Engineer: The target is a twin-arginine translocation signal domain-containing protein from Natrinema, or possibly one domain of it, and the binder is a 70-residue minibinder.

Target sequence: MSENDEGRSRRNVLKTSAATVAAGVGTVAAVGTASASDWGIDVGDQVQAWGDFGYAPGWENSDRSGEWTEINHSWAGYVQAIADDDGTTVYKVDWHKLDNDWWIADRFVREI

Starting binder: SYPVIWRQMLRDMRAVTKSPAGLRRIMEKYARRLGMESQLAAVKKAAGGNINKMTKNFNDAVYDFMVANQ

Predicted structure:
Amino acid sequence: MSENDEGRSRRNVLKTSAATVAAGVGTVAAVGTASASDWGIDVGDQVQAWGDFGYAPGWENSDRSGEWTEINHSWAGYVQAIADDDGTTVYKVDWHKLDNDWWIADRFVREI
Amino acid sequence: SYPVIWRQMLRDMRAVTKSPAGLRRIMEKYARRLGMESQLAAVKKAAGGNINKMTKNFNDAVYDFMVANQ
Repeated sequence: MSENDEGRSRRNVLKTSAATVAAGVGTVAAVGTASASDWGIDVGDQVQAWGDFGYAPGWENSDRSGEWTEINHSWAGYVQAIADDDGTTVYKVDWHKLDNDWWIADRFVREI
Repeated sequence: SYPVIWRQMLRDMRAVTKSPAGLRRIMEKYARRLGMESQLAAVKKAAGGNINKMTKNFNDAVYDFMVANQ
């Protein structure tokens, strides 16, 4: 009955507040209510890059701008921040294989 | 193959990421290669001169196209 059946892992963003932290770095403020959606990945969750073609674009900035990299779809990391860019949820991820955190669009990640 | 083309596009864009003219040339290159000239034209119109909006939306359009046609 409750709409709170979402967010089981890490008590998904459904119940947490301060969801959109465009510039935050791993702050719990990004675990507020839902991120840009009612379902999905929260700050602190471990994610894996995912996709049909092996690589996803990773950006320096939350508006998918700045320096650019390729994120291999086998790489994993922890979500540091969540933002909305033109209606797309983007995640700043501390990728284990890279020296910098990079922003990636929600279509290219899966929670693990 | 789409995985090869996809990665080539990302790498080509990375090489010119600070050049709006370079990004436009790369988008035009891949739109021609994939037969997506009309999709690129629509993305360009919607972007209103914002190169970052054009680039990210074109990347999404290419990904959608490749998924739909693989």

What does the site look like?

Analyst: It spans strands and loops, where the target's aromatic Phe53, Tyr55, Trp59, Trp68 and Phe108 lie among acidic residues and two arginines, Arg64 and Arg107. The binder meets it mainly through helices 1 and 4. All structures and outcomes here are inferred from computed predictions, and none is measured.

Engineer: Does Y2L/Y63H/Q70I make the binder grip the target better?

Analyst: No, predicted binding is far worse. In the starting binder, Tyr2, Tyr63 and Gln70 all rest against target Phe53, and the latter two hydrogen-bond to target Asp52. The variant cannot be placed reliably, so its contacts are unknown and no single replacement takes the blame. The start remains the incumbent, our best design so far.

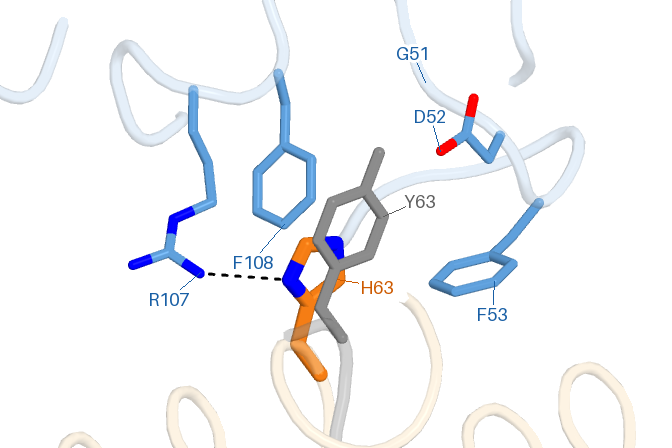
Y63H near target Asp52, Phe53, Arg107 and Phe108, with the old side chain gray, the new one orange and target residues blue. Throughout, dashed lines are the polar contacts of just the one model drawn; the description keeps to bonds found in a majority of the models.

Engineer: Does D64E favour binding or disfavour it?

Analyst: It disfavours it in the prediction. On helix 4, either acid forms a salt bridge with target Arg107, while binder Leu10 loses its packing against target Glu70. The longer glutamate may fit less comfortably, but the contacts offer no clear explanation.

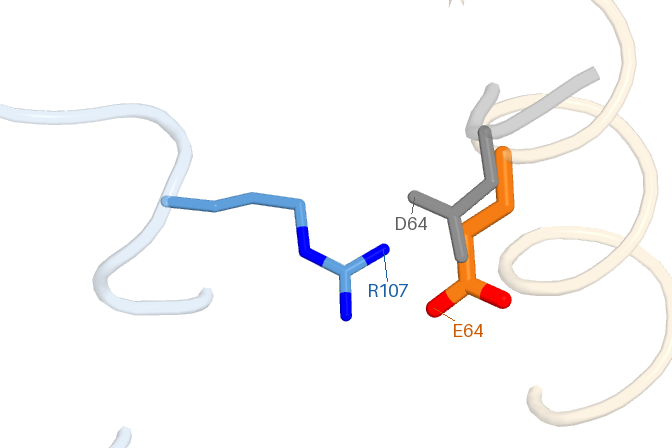
D64E beside target Arg107.

Engineer: Suppose I claim that D60E and the incumbent bind about equally. True or false?

Analyst: True, as modelled. Glutamate keeps this helix 4 position's salt bridges to target Arg64 and Arg107 and adds packing against the latter. Charge seems to matter more than length here. With no gain, the binder keeps Asp60.

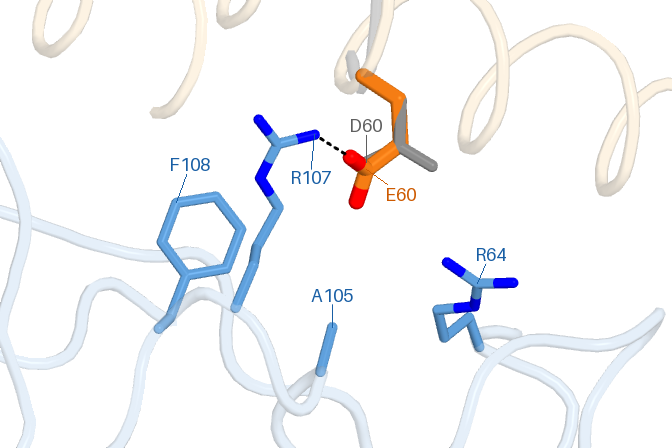
D60E with target Arg64, Arg107 and Phe108.

Engineer: Does P3T/K56R/M66A reduce affinity?

Analyst: Yes, predicted affinity falls sharply. Binder Pro3 and Met66 ordinarily touch target Phe53, and binder Lys56 pairs with target Asp85 and Asp86. Thinning the nonpolar cover around that phenylalanine could be costly, but the variant has no dependable pose to confirm it.

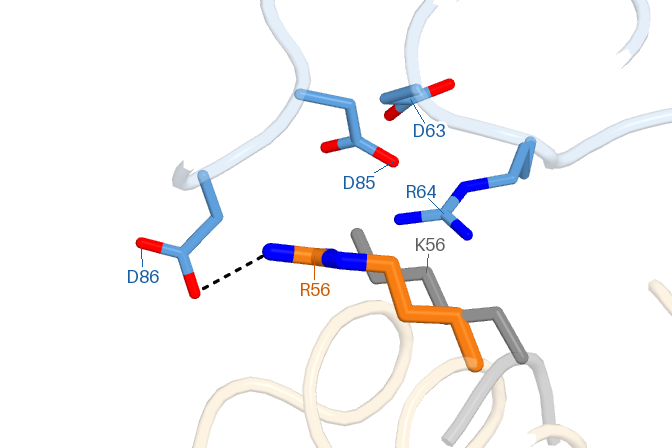
K56R near target Arg64, Asp85 and Asp86.

Engineer: Does R11Y/R14K/K56R/Q70W improve binding?

Analyst: No, computed binding is much weaker, and the variant's placement is uncertain. In the incumbent, Arg11 only grazes target Glu70, whereas Arg14 forms a salt bridge with it and hydrogen-bonds to the backbone of target Trp68. Lysine may be unable to do both, though the other replacements could also be responsible.

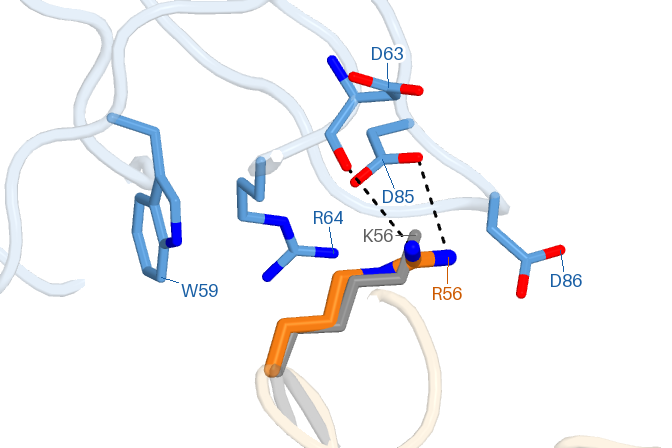
K56R among target Trp59, Arg64, Asp85 and Asp86.

Engineer: Is K56E/N59Q/Q70M favourable or unfavourable?

Analyst: Strongly unfavourable, the prediction says, and no trustworthy pose emerges. Glutamate puts a negative charge where binder Lys56 meets target Asp85 and Asp86, so repulsion is plausible. Binder Asn59, against target Trp68, and binder Gln70, bonded to target Asp52, change too, which leaves the cause open.

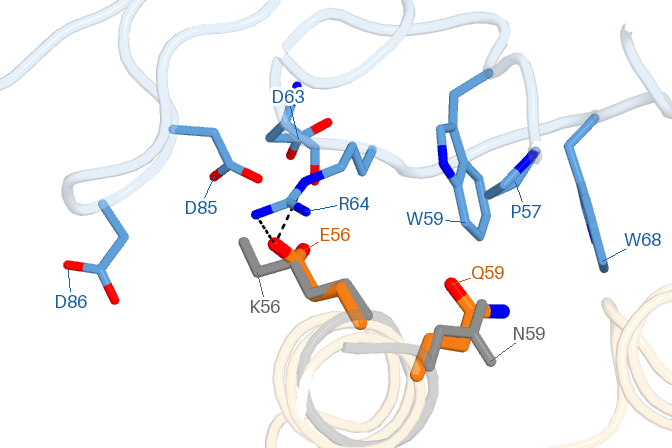
K56E/N59Q with target Trp59, Trp68, Asp85 and Asp86.

Engineer: True or false: D64W binds about as well as the incumbent?

Analyst: False; it is predicted to bind far worse. Tryptophan lies against target Arg107 but cannot replace aspartate's salt bridge, and binder Tyr63 loses its hydrogen bond to the backbone of target Asp52. A new bridge from binder Arg7 to target Glu70 apparently fails to compensate.

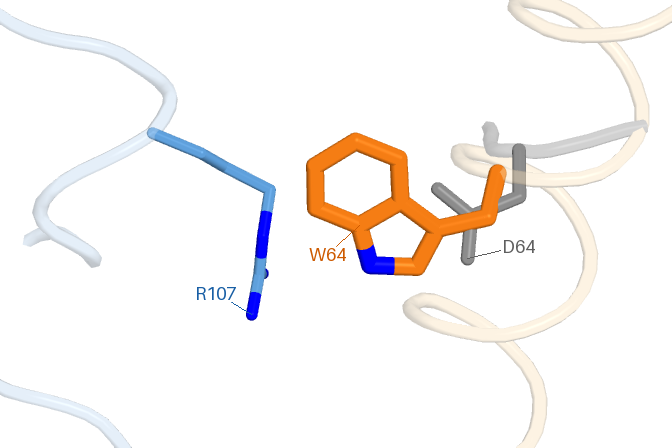
D64W beside target Arg107.

Engineer: Does R7K/M13Y/Y63F/Q70V lower affinity?

Analyst: Yes, expected affinity drops steeply. Phenylalanine and valine lack the groups with which binder Tyr63 and Gln70 hydrogen-bond to target Asp52. The incumbent's Arg7 and Met13 also contact target Tyr55 and Trp68, respectively. With no credible pose and everything changing together, these effects cannot be separated.

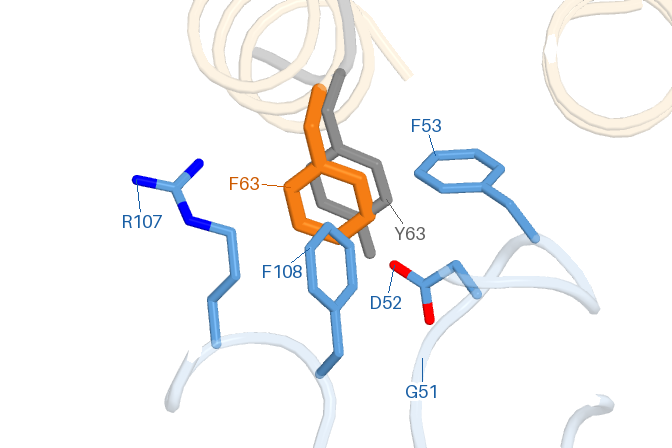
Y63F near target Asp52, Phe53, Arg107 and Phe108.

Engineer: Does Y63W alone strengthen binding?

Analyst: No, modelled binding is far weaker. Tryptophan still sits against target Phe53, Arg107 and Phe108 and reaches Gly51, but tyrosine's hydrogen bond to the target Asp52 backbone disappears. Binder Asp60 also loses its bridge to target Arg107. An aromatic ring alone seems insufficient; tyrosine's size and hydroxyl probably suit this spot.

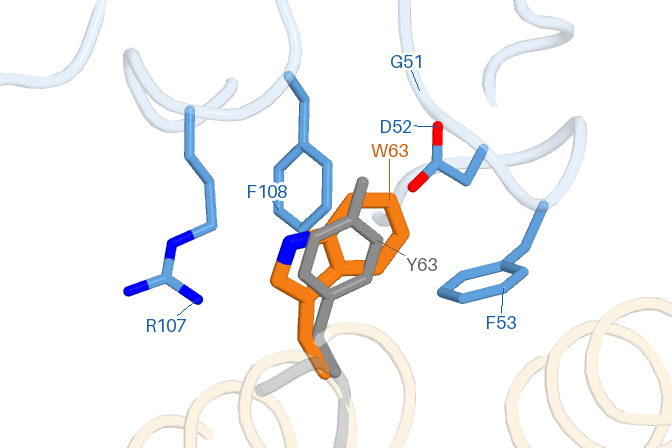
Y63W among target Gly51, Asp52, Phe53, Arg107 and Phe108.

Engineer: Does K53Y help binding or hinder it?

Analyst: It is predicted to hinder it. At this helix 4 position, both lysine and tyrosine only brush target Asp86. Binder Arg7 gains a bridge to target Glu70 and binder Thr17 a hydrogen bond to target Trp68, while binder Leu10 leaves that glutamate. These mixed changes don't explain the decline.

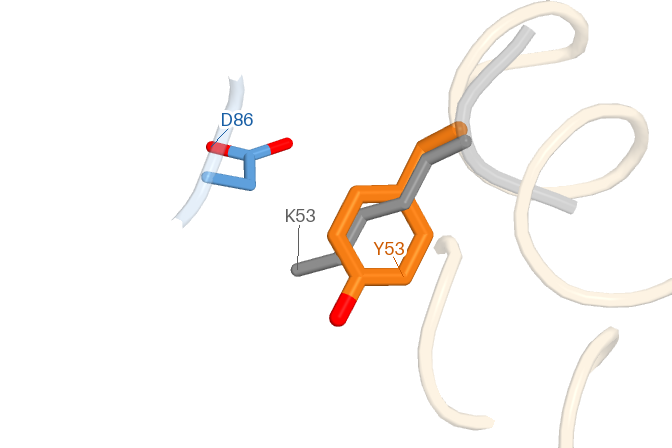
K53Y near target Asp86.

Engineer: My claim is that R7W/K56R/Y63S matches the incumbent. Does that hold?

Analyst: It doesn't; computed binding is far worse, with no settled placement. Serine removes the ring that binder Tyr63 sets against target Phe53, Arg107 and Phe108. That is a plausible cost, but the binder's contacts from Arg7 to target Tyr55 and from Lys56 to the target's aspartates are also at stake.

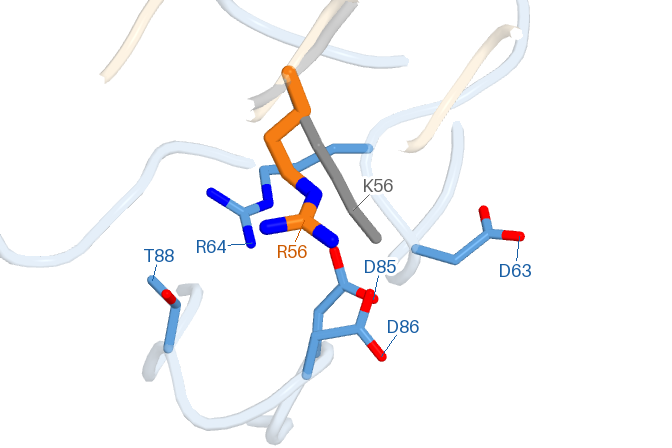
K56R laid onto the earlier design's pose, near target Arg64, Asp85 and Asp86.

Engineer: Does R7N cost affinity?

Analyst: Yes, predicted affinity decreases. Arg7, on binder helix 1, both leans on target Tyr55 and hydrogen-bonds to it. Asparagine keeps only the packing, perhaps because it is too short to make the bond. Binder Asn59 also loses contact with target Trp68.

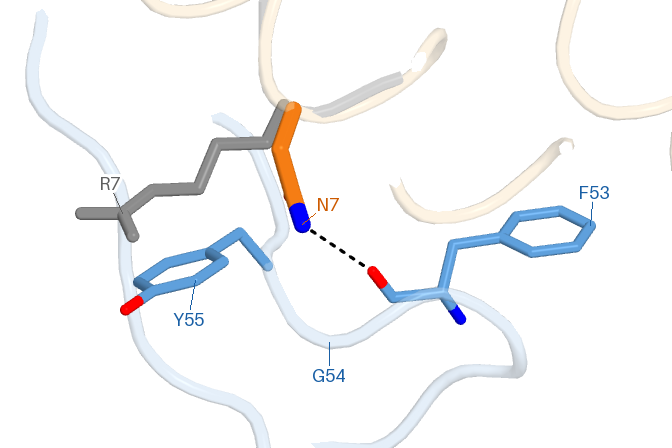
R7N beside target Phe53, Gly54 and Tyr55.

Engineer: Does P3Y/R7I/L10Y/R11H give tighter binding?

Analyst: No, binding is expected to be much poorer. All the replacements fall on helix 1, where the incumbent's Leu10 nestles against target Tyr55, Ala56, Pro57 and Glu70. The tyrosines may crowd this face, and isoleucine cannot make binder Arg7's hydrogen bond, but the pose is too uncertain to tell.

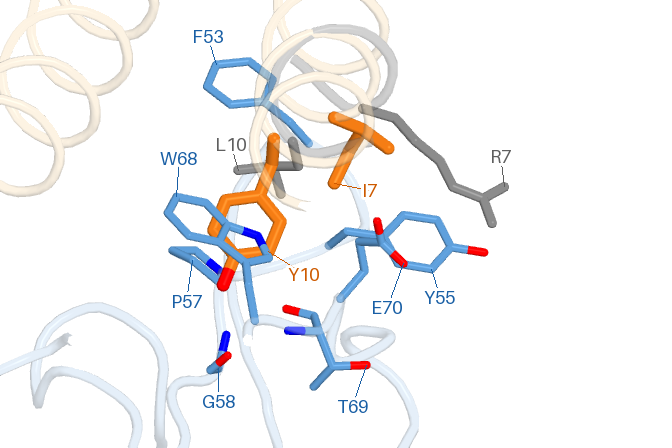
L10Y/R7I laid onto the earlier design's pose, near target Tyr55, Pro57, Trp68 and Glu70.

Engineer: Does K53H work for binding or against it?

Analyst: Against it, in the model. Histidine, like lysine, scarcely reaches target Asp86, and no other contacts change. Since tyrosine also fares worse here, a positive charge near that aspartate may be useful even without close contact.

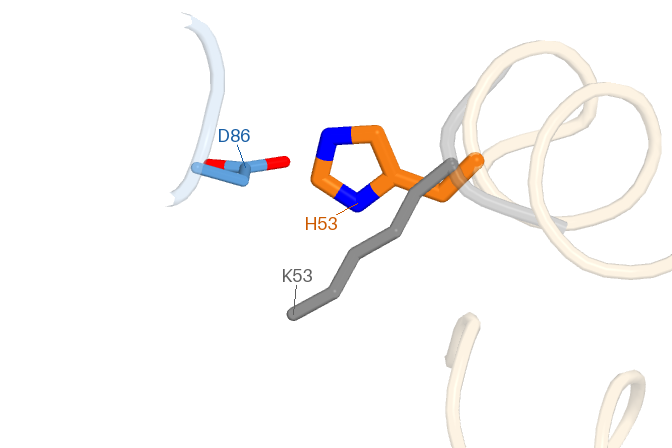
K53H near target Asp86.

Engineer: L10V leaves binding about the same: true or false?

Analyst: False; predicted binding is far worse. Leucine's packing against target Tyr55, Ala56, Pro57 and Glu70 gives way to glancing contact with target Pro57 and Trp68. Binder Arg7 gains a bridge to target Glu70, yet valine seems too short to fill the space. It is also generally less suited to helices.

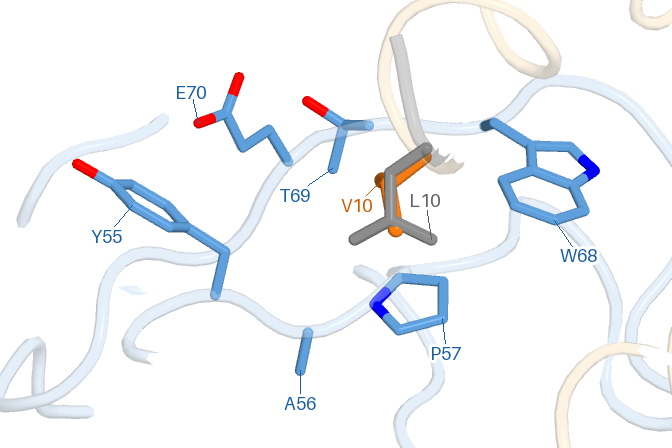
L10V among target Tyr55, Ala56, Pro57, Trp68 and Glu70.

Engineer: Does N52S/T55V/K56Y reduce affinity?

Analyst: No, predicted affinity increases, and this variant becomes the incumbent. On binder helix 4, Ser52 keeps the contact with target Ser65, and Val55 offers target Trp68 a methyl in place of threonine's hydroxyl. Binder Tyr56 gives up the bridges to target Asp85 and Asp86, but reaches target Trp59 and removes a positive charge beside target Arg64.

Elsewhere, binder Lys53 now pairs with target Asp86, while binder Asn59 loses target Trp68 and binder Asp60 its bridge to target Arg64. Better nonpolar packing may explain the gain, though no replacement is isolated.

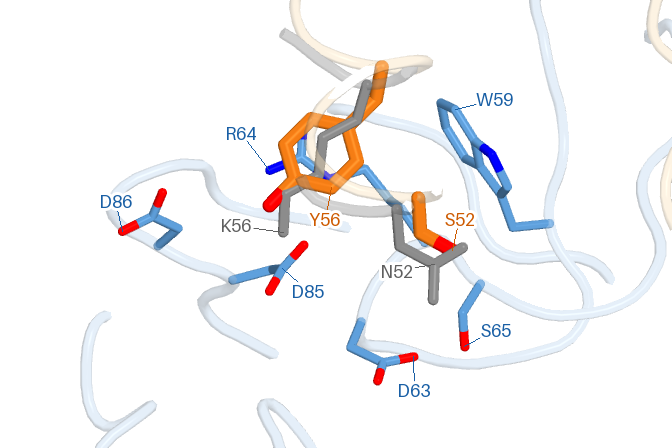
K56Y/N52S with target Trp59, Arg64, Ser65, Asp85 and Asp86.

Engineer: On that incumbent, does R7L/L10F/Y56F/Y63R improve binding?

Analyst: No, modelled binding is far worse, so the incumbent stands. Arginine in place of binder Tyr63 could repel target Arg107, and leucine forfeits binder Arg7's hydrogen bond to target Tyr55. The phenylalanines also alter positions facing target Pro57 and Trp59. Without a reliable pose, these remain possibilities.

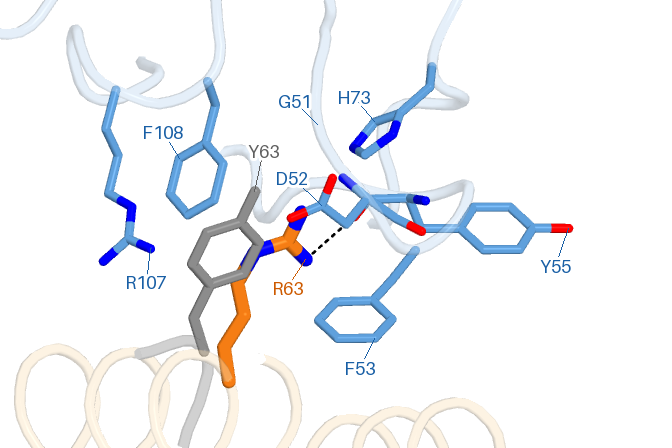
Y63R near target Asp52, Phe53, Arg107 and Phe108.

Engineer: Does T17Y favour binding or disfavour it?

Analyst: It favours it in the prediction, and is carried forward. In the binder loop after helix 1, threonine merely skims target Gly66, Glu67 and Trp68, whereas tyrosine settles against them. Its larger ring probably fills unused space.

Binder Arg14 switches its salt bridge from target Glu70 to Glu67 and gains a hydrogen bond to target Thr69, and binder Val55 reaches target Trp59. In exchange, binder Leu10 loses target Ala56, and binder Lys18 its bridge to target Glu67.

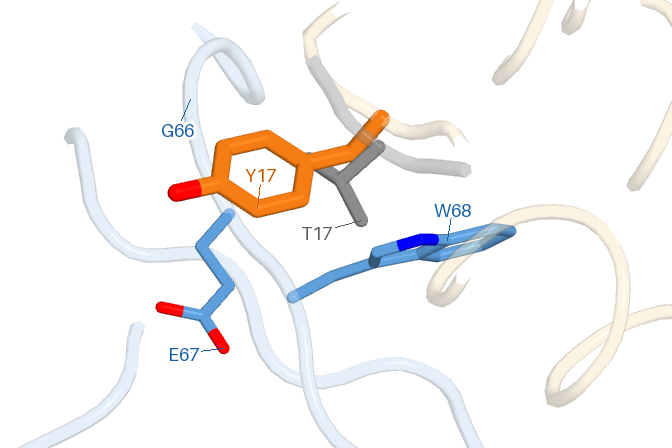
T17Y beside target Gly66, Glu67 and Trp68.

Engineer: True or false: S19D/Y30F/Y56K/N59I and the incumbent bind about equally?

Analyst: False; the variant is predicted to bind better and takes over. Binder Ile59 presses against target Trp59, which asparagine hardly reaches. The restored binder Lys56 keeps tyrosine's packing on target Trp59 and Arg64, regains the bridges to target Asp85 and Asp86, and hydrogen-bonds to the target Asp63 backbone, despite the arginine's nearby positive charge.

Binder Asp60 recovers its bridge to target Arg64, while binder Leu10 loses target Glu70. Binder positions 19, in a loop, and 30, on helix 2, make no lasting target contact before or after. Positions 56 and 59 therefore look the likelier contributors, but neither can be credited alone.

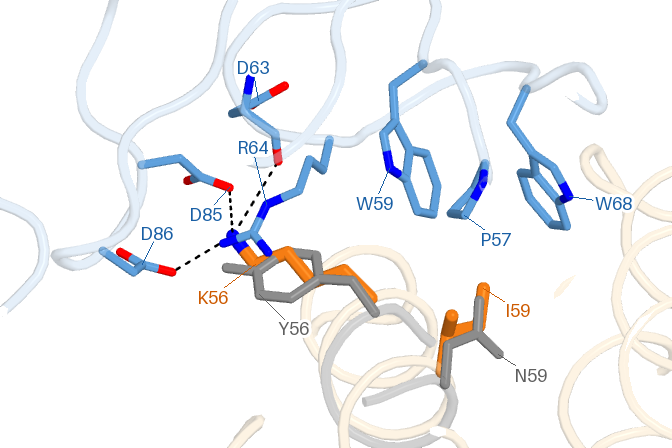
Y56K/N59I with target Trp59, Asp63, Arg64, Asp85 and Asp86.

Engineer: Which design is best overall?

Analyst: This incumbent, which differs from the start by T17Y/S19D/Y30F/N52S/T55V/N59I. Its predicted binding is far better than the start's, and its interface is modelled with confidence.

Final binder: SYPVIWRQMLRDMRAVYKDPAGLRRIMEKFARRLGMESQLAAVKKAAGGNISKMVKNFIDAVYDFMVANQ

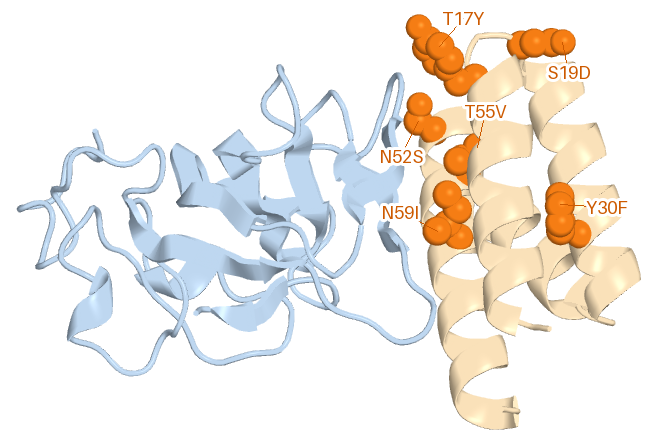
The whole final complex, with the target pale blue, the binder pale orange and side chains that differ from the start as orange spheres.

Engineer: So what does this target want from a binder?

Analyst: The predictions favour covering its aromatic residues while pairing the charges around them. Binder Tyr2, Pro3, Trp6, Tyr63, Met66, Val67 and Gln70 surround target Phe53, with Tyr63 also hydrogen-bonding to target Asp52. On helix 1, they favour arginine's reach at 7 and leucine's at 10, followed by tyrosine at loop position 17, which joins binder Met13 and Arg14 at target Trp68.

On helix 4, they favour aspartate at 64 and either acid at 60, facing the target's arginines, and lysine at 53 near target Asp86. Nonpolar binder Val55 and Ile59 appear to suit target Trp59, and position 56 accommodates lysine or tyrosine, though that evidence comes from combined replacements.

The predictions argue against shortening binder Arg7 or Leu10, exchanging its Lys53 for an aromatic residue, enlarging its Asp64 or replacing its Tyr63. Even a conservative replacement can be costly where the fit seems to depend on length.